# Fitting a minibinder to TrbM

The surface this binder covers is largely helical, a hydrophobic patch bordered by charged side chains and loops. It belongs to TrbM, a conjugal transfer protein from Enterobacterales.

Target sequence: MNNKFLTALLMSILAFSSTYAVADDSDPSVINQSVDANDPCTVFLCMAGKVRGETPSECSGPNKTFFKIVKKKKGKFKPSQTFDARKAFLGNCPSADPKEVSKILSKFGKVR

Starting binder, 65 residues: MSEEQRRLKQRARQFILFFRRFAKRLGRKEAIPLFRSFFKSAARMLRANGLDEEADELEEFMAEA

Modelled complex:
Amino acid sequence: MNNKFLTALLMSILAFSSTYAVADDSDPSVINQSVDANDPCTVFLCMAGKVRGETPSECSGPNKTFFKIVKKKKGKFKPSQTFDARKAFLGNCPSADPKEVSKILSKFGKVR
Amino acid sequence: MSEEQRRLKQRARQFILFFRRFAKRLGRKEAIPLFRSFFKSAARMLRANGLDEEADELEEFMAEA
């Protein structure tokens, strides 16, 4: 009687442990949490969506990274220098279509 | 698995998630041209790092999209 009870308990523990171990590298929540909000390519894709009215929750961080790029002089916001800094940042993504970069900057390049 | 291999896998999965959201909301005709160069680059980098199976899966995803 006692041996059957212990055996059933061990099988349940092993099943859960196997599931957790397999999930470590392919866990969808880890993938979503591992989005590099500072990666220029991720920021580009998120901002290309924002131009089109698409702002998924995964883009909250990347969108914030784009708008955090601000240039000031004597405490005053500098739209042209901000535009150039944002252009340079998106330019660090070689896969970004220059036409799409231009659309992003036309709409958001000088906006705080 | 190396840190670079993990990063490349995460990047490819993230591109798929973004593509699915953009295609659902904006249509495939808008989404496909935006992502094509990203998927090609990601698959190339996966193969260069010994992740051929993952590169094949990404290329199959792109062909079905």

Every structure and binding effect here is computed, not measured. Each trial mutates the working design, the best binder so far. Mutated residues are always the binder's, and their contact partners are TrbM's.

## The hydrophobic patch and its rim

Problem: Gln10 grazes target Ser34, and Phe15 rests on Leu45. How does Gln10Asn+Phe15Tyr look for binding?

Solution: Promising: predicted binding improves, and both mutations are kept. Asn10 grazes Gln33 and Tyr15 stays on Leu45, so the contacts do not explain the gain.

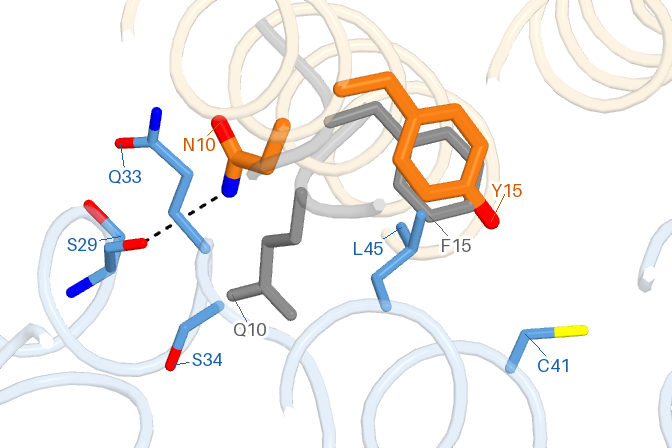
Gln10Asn+Phe15Tyr, with old side chains gray, new ones orange, and target residues, including Gln33, Ser34 and Leu45, blue. In every panel, a dashed line is a polar contact in that particular model; some don't hold up in repeat predictions, and the text doesn't count them.

Problem: Asn10 brushes target Gln33, while Phe38 nestles among Cys41, Phe44, Leu45, Cys93, Ser95 and Ala96. Would Asn10Ser+Phe38Glu bind better or worse than the working design?

Solution: Worse; predicted binding drops. Ser10 has no steady partner, and Glu38 hydrogen-bonds to Ser95 and the Ala96 backbone but leaves the cysteines. A charge probably suits this greasy pocket poorly.

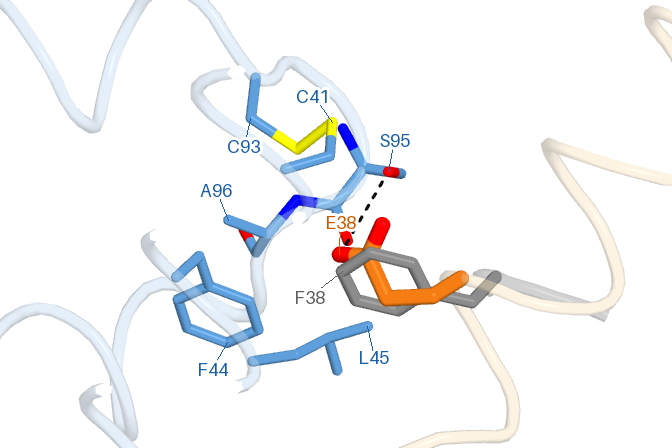
Phe38Glu among target Cys41, Phe44, Leu45 and Cys93.

Problem: Tyr15 and Phe18 share target Leu45, and Phe18 also covers Cys46, Glu58 and Cys59. Does Tyr15Leu+Phe18Ile bind less well than the working design?

Solution: Yes, less well, by prediction. The binder shifts, and both new side chains only skim the target, perhaps too small to replace the rings.

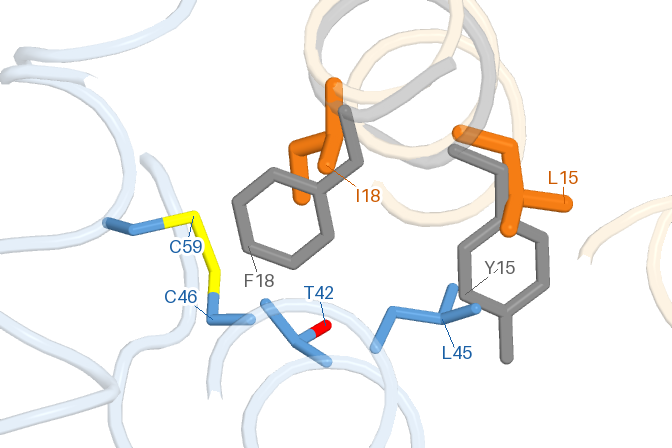
Tyr15Leu+Phe18Ile beside target Thr42, Leu45, Cys46 and Cys59.

Problem: Arg11 forms a salt bridge with target Asp39, as Glu30 does with Arg52. Does Arg11Gln+Glu30Gly make a stronger binder or a weaker one?

Solution: A weaker one, as modelled. Both bridges vanish, suggesting that at least one of these charge pairs helps.

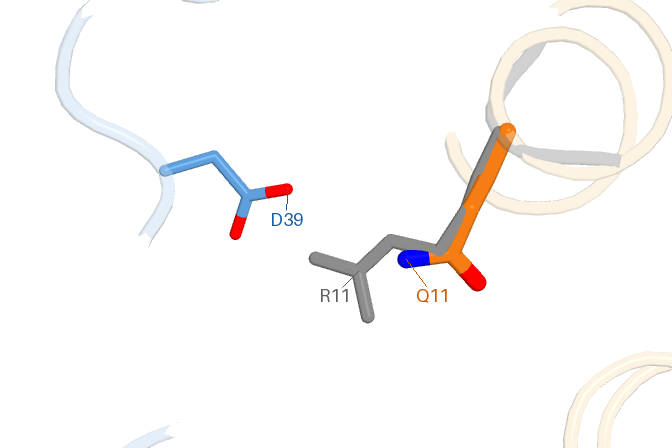
Arg11Gln beside target Asp39.

Problem: Phe35 leans on target Leu45. Up, down or flat: binding after Phe35Met?

Solution: Up, by a large predicted margin, and Met35 joins the working design. It still touches Leu45, while binder Leu34 leaves target Ala48. The contacts give no clear reason, though a flexible hydrophobic chain may fit better than a rigid ring.

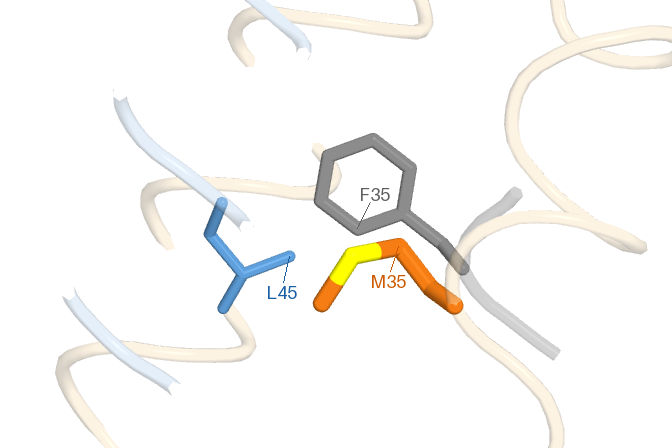
Phe35Met beside target Leu45.

Problem: Arg21 lies against target Glu54 and Pro56 and pairs with Glu58. How does Arg21Pro look?

Solution: Very poor; predicted binding deteriorates sharply, and the binder cannot be placed reliably. Proline removes the charge and probably disrupts the first helix, since it lacks a backbone amide hydrogen.

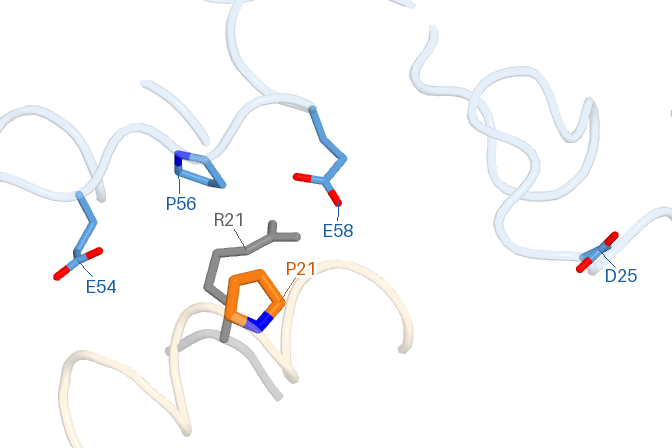
Arg21Pro with target Glu54, Pro56 and Glu58.

## The pocket beside target Phe44

Problem: Arg11 pairs with target Asp39, and Phe38 occupies the pocket between Phe44 and the Ser95 loop. Would Arg11Asn+Phe38Ile bind better or worse?

Solution: Far worse, by prediction. The binder shifts, Asn11 merely brushes Asp36 and Asp39, and Ile38 misses Cys41, Cys93 and Ala96. A new hydrogen bond from binder Tyr15 to Asp39 apparently cannot compensate.

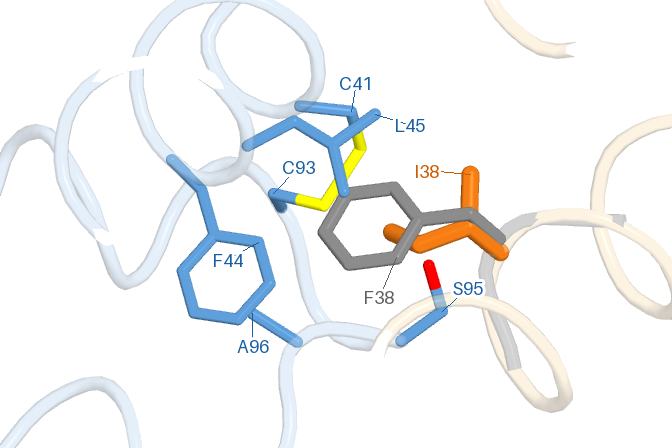
Phe38Ile with target Cys41, Phe44, Cys93 and Ala96.

Problem: Arg25 bridges to target Glu54 and hydrogen-bonds to the Arg52 backbone, while Phe38 fills its pocket. Does Arg25Lys+Phe38Ile bind less well?

Solution: Yes, much less well in the model. Lys25 touches Glu54 but makes neither polar link. Ile38 loses Cys93 and Ala96, and binder Ser37 loses its hydrogen bond to the Ser95 backbone. Shorter reach at either mutated site may be responsible.

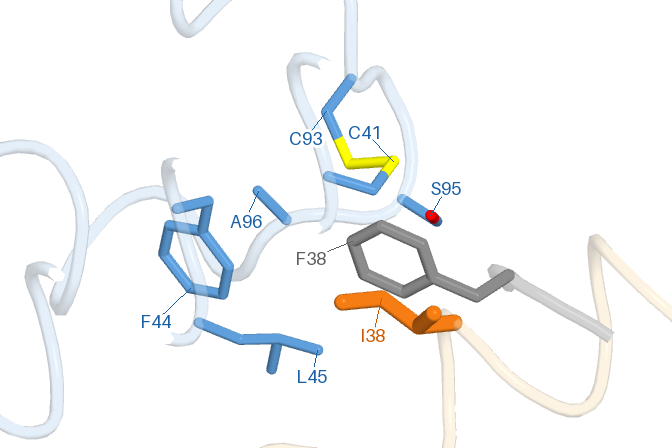
Phe38Ile with target Phe44, Cys93, Ser95 and Ala96.

Problem: Leu34 rests on target Phe44 and Glu100, one turn from Phe38 in the pocket. Is Leu34Pro+Phe38Tyr a stronger binder or a weaker one?

Solution: A far weaker one, as computed, with no dependable bound arrangement. Proline may distort the second helix, or the tyrosine hydroxyl may crowd the pocket.

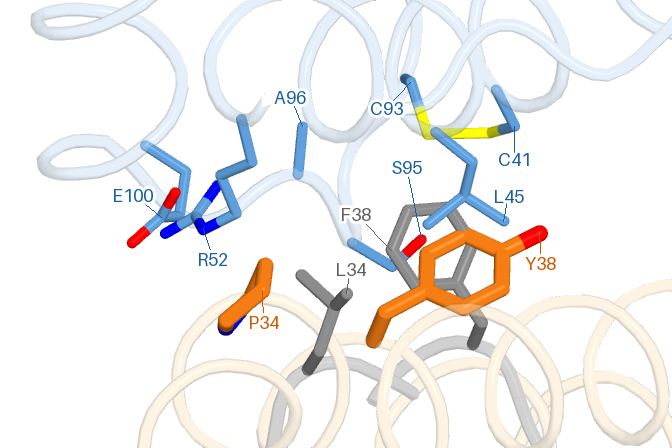
Leu34Pro+Phe38Tyr with target Leu45, Cys93 and Glu100.

Problem: Gln14 lies on target Ser34 and Val35, hydrogen-bonding to the Ser34 backbone, and Ser41 grazes Ser95. Is it correct that Gln14Glu+Ser41Ile outperforms the working design?

Solution: No; it is predicted to underperform badly. Its placement is too uncertain for contacts to explain why, though added negative charge may be unwelcome near this acidic surface.

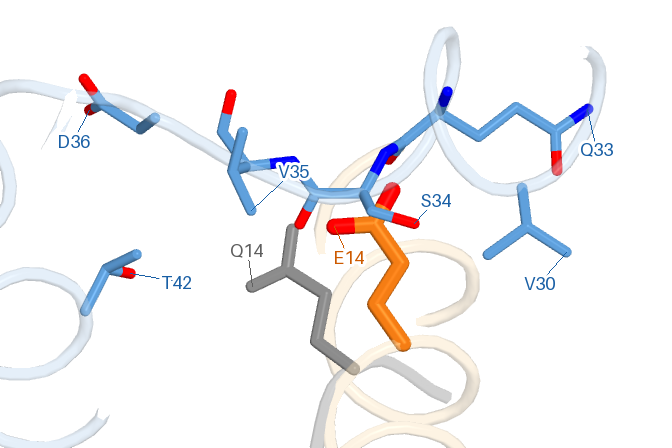
Gln14Glu near target Ser34, Val35 and Asp36.

Problem: Gln14 still holds target Ser34 and Val35, and Phe38 its pocket. Up, down or flat after Gln14Arg+Phe38Glu?

Solution: Down steeply, by prediction, and no trustworthy complex emerges. The cost of burying glutamate is again a suspect, but Arg14 may contribute.

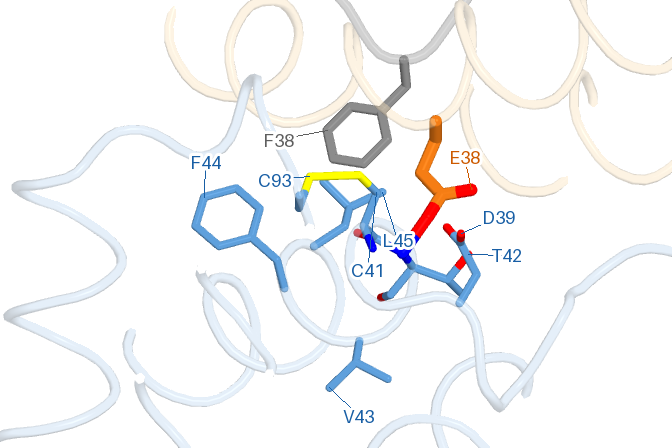
Phe38Glu near target Cys41, Phe44, Leu45 and Cys93.

## Around target Cys46 and Glu58

Problem: Tyr15 touches target Leu45, and Phe18 covers Leu45, Cys46 and Cys59. How does Tyr15Phe+Phe18His look?

Solution: Very poor; modelled binding deteriorates greatly, leaving the binder's position unresolved. Since the starting design accommodates Phe15, the more polar His18 is the likelier cause.

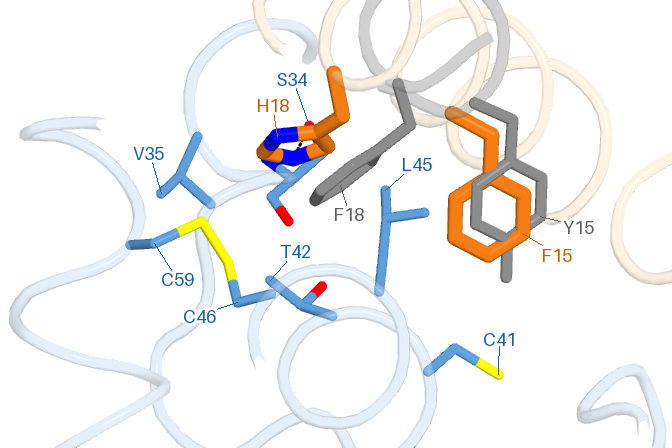
Tyr15Phe+Phe18His with target Leu45, Cys46 and Cys59.

Problem: Phe18 covers that same patch, and Arg21 meets target Glu54, Pro56 and Glu58. Would Phe18Tyr+Arg21Lys bind better or worse?

Solution: Much worse; predicted binding falls sharply. Tyr18 loses Cys59, and Lys21 keeps only the Glu58 salt bridge. Even conservative mutations seem able to cost useful packing.

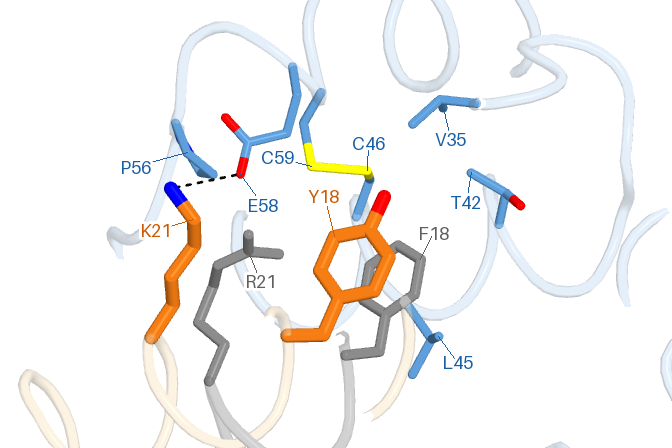
Phe18Tyr+Arg21Lys with target Cys46, Pro56, Glu58 and Cys59.

Problem: Arg13 just reaches target Gln33, and Leu17 has no steady partner. Does Arg13Lys+Leu17Arg bind less well?

Solution: No, it is predicted to bind better, and both mutations are kept. The binder shifts, Lys13 makes no lasting contact, and Arg17 forms a salt bridge with Glu58. That bridge is a plausible reason, although neither mutation is tested alone.

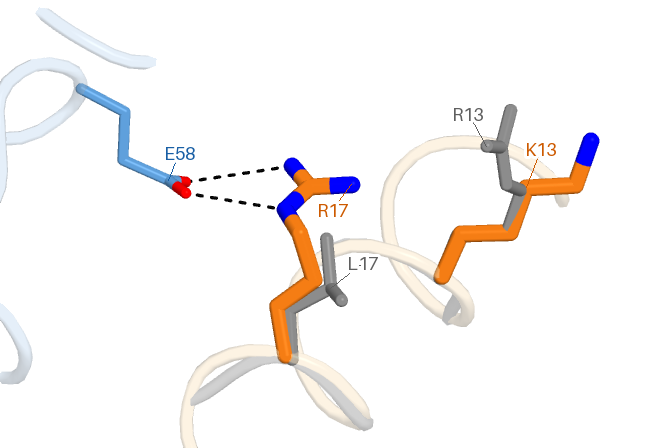
Arg13Lys+Leu17Arg with target Glu58.

## Across the binder's helices

Problem: Gln14 now skims target Asp36, Thr42 and Glu58, while Met35 rests on Leu45. Is Gln14Thr+Met35Ser a stronger binder or a weaker one?

Solution: A much weaker one, as modelled. Neither new residue holds the target, the binder moves, and its Arg11 loses the Asp39 bridge. Serine is probably too small and polar to cover Leu45.

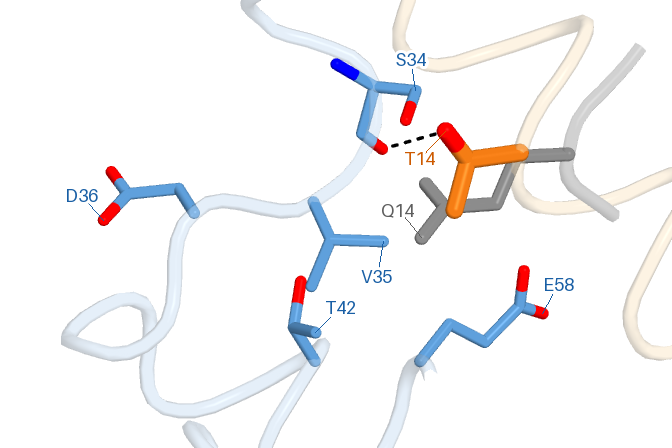
Gln14Thr with target Asp36, Thr42 and Glu58.

Problem: Pro33 makes no lasting contact, and Phe38 sits in the pocket by target Phe44. Is it correct that Pro33Arg+Phe38Ile outperforms the working design?

Solution: No; it underperforms in the prediction. In a shifted complex, Arg33 bridges to Asp97 and Glu100 but approaches the positive Arg52 and Lys103, and Ile38 loses Cys41 and Ala96. Repulsion and lost packing may outweigh the new bridges.

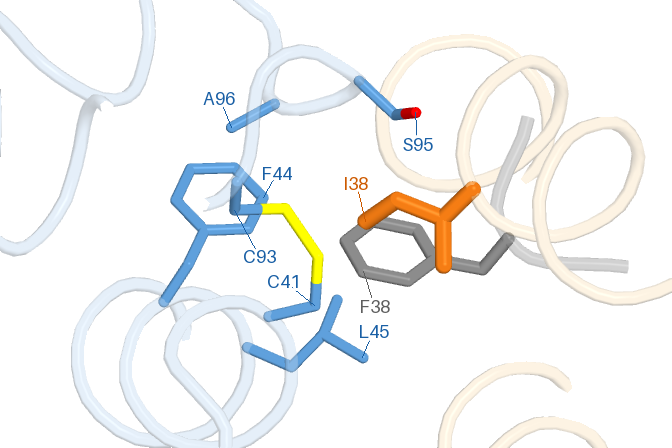
Phe38Ile among target Cys41, Phe44, Leu45 and Ala96.

Problem: Arg11 still pairs with target Asp39, and Phe38 still fills the pocket. Up, down or flat after Arg11Asn+Phe38Ile, now that the binder carries Lys13 and Arg17?

Solution: Far down again, by prediction. The binder shifts, the Asp39 bridge goes, and Ile38 misses Cys41, Cys93 and Ala96. The newer background apparently cannot offset these losses.

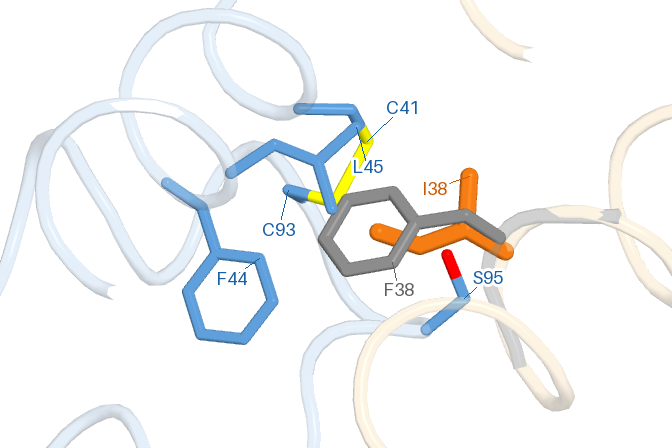
Phe38Ile beside target Cys41, Phe44, Leu45 and Cys93.

Problem: Glu54 and Glu57, on the binder's third helix, have no steady target partners. How does Glu54His+Glu57Ala look?

Solution: Unremarkable, with predicted binding about the same, so the working design stands. The binder shifts, but neither replacement engages TrbM, which probably explains the indifference.

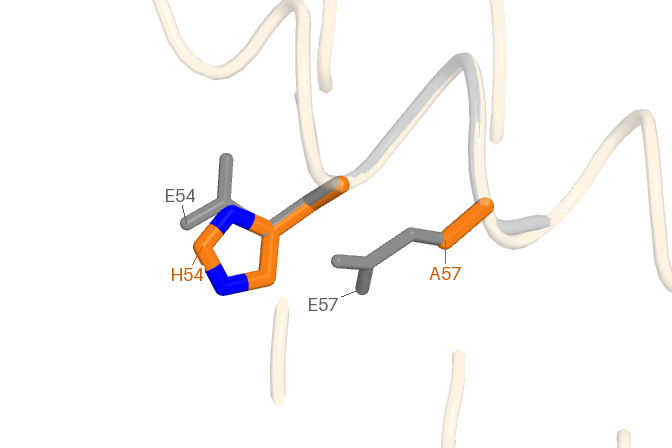
Glu54His+Glu57Ala, with no target residue close enough to draw.

## The whole interface

The best design carries Gln10Asn+Arg13Lys+Phe15Tyr+Leu17Arg+Phe35Met. It is predicted to bind far better than the start, with a confidently modelled interface.

Final sequence: MSEEQRRLKNRAKQYIRFFRRFAKRLGRKEAIPLMRSFFKSAARMLRANGLDEEADELEEFMAEA

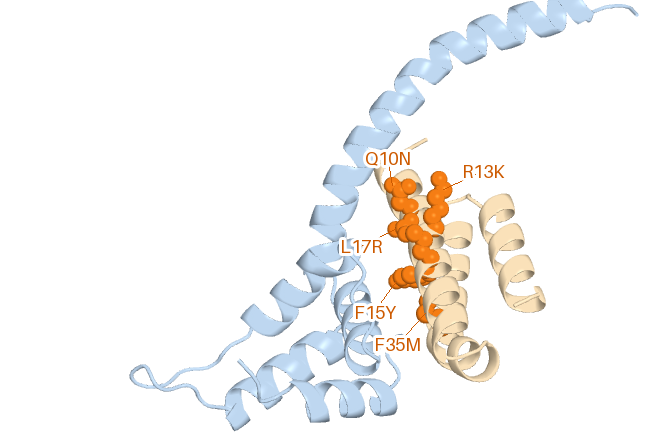
The final complex, with TrbM pale blue, the binder pale orange, and side chains that differ from the start as orange spheres.

What does TrbM want from a binder? The predictions favor hydrophobic cover around target Leu45, supplied by binder Tyr15, Phe18, Phe22, Met35 and Phe38. Methionine at 35 is the only gain traced to a single mutation. Phenylalanine looks preferable at 18 and 38: every replacement tried fares worse, though always alongside another mutation.

Around that center, they favor complementary charges: binder Arg11 facing target Asp39, Arg17 and Arg21 facing target Glu58, Arg25 beside target Glu54, and Glu30 facing target Arg52. They argue against removing those charges, shortening Arg21 or Arg25 to lysine, placing small or polar side chains on the hydrophobic patch, and introducing proline at helical contact positions.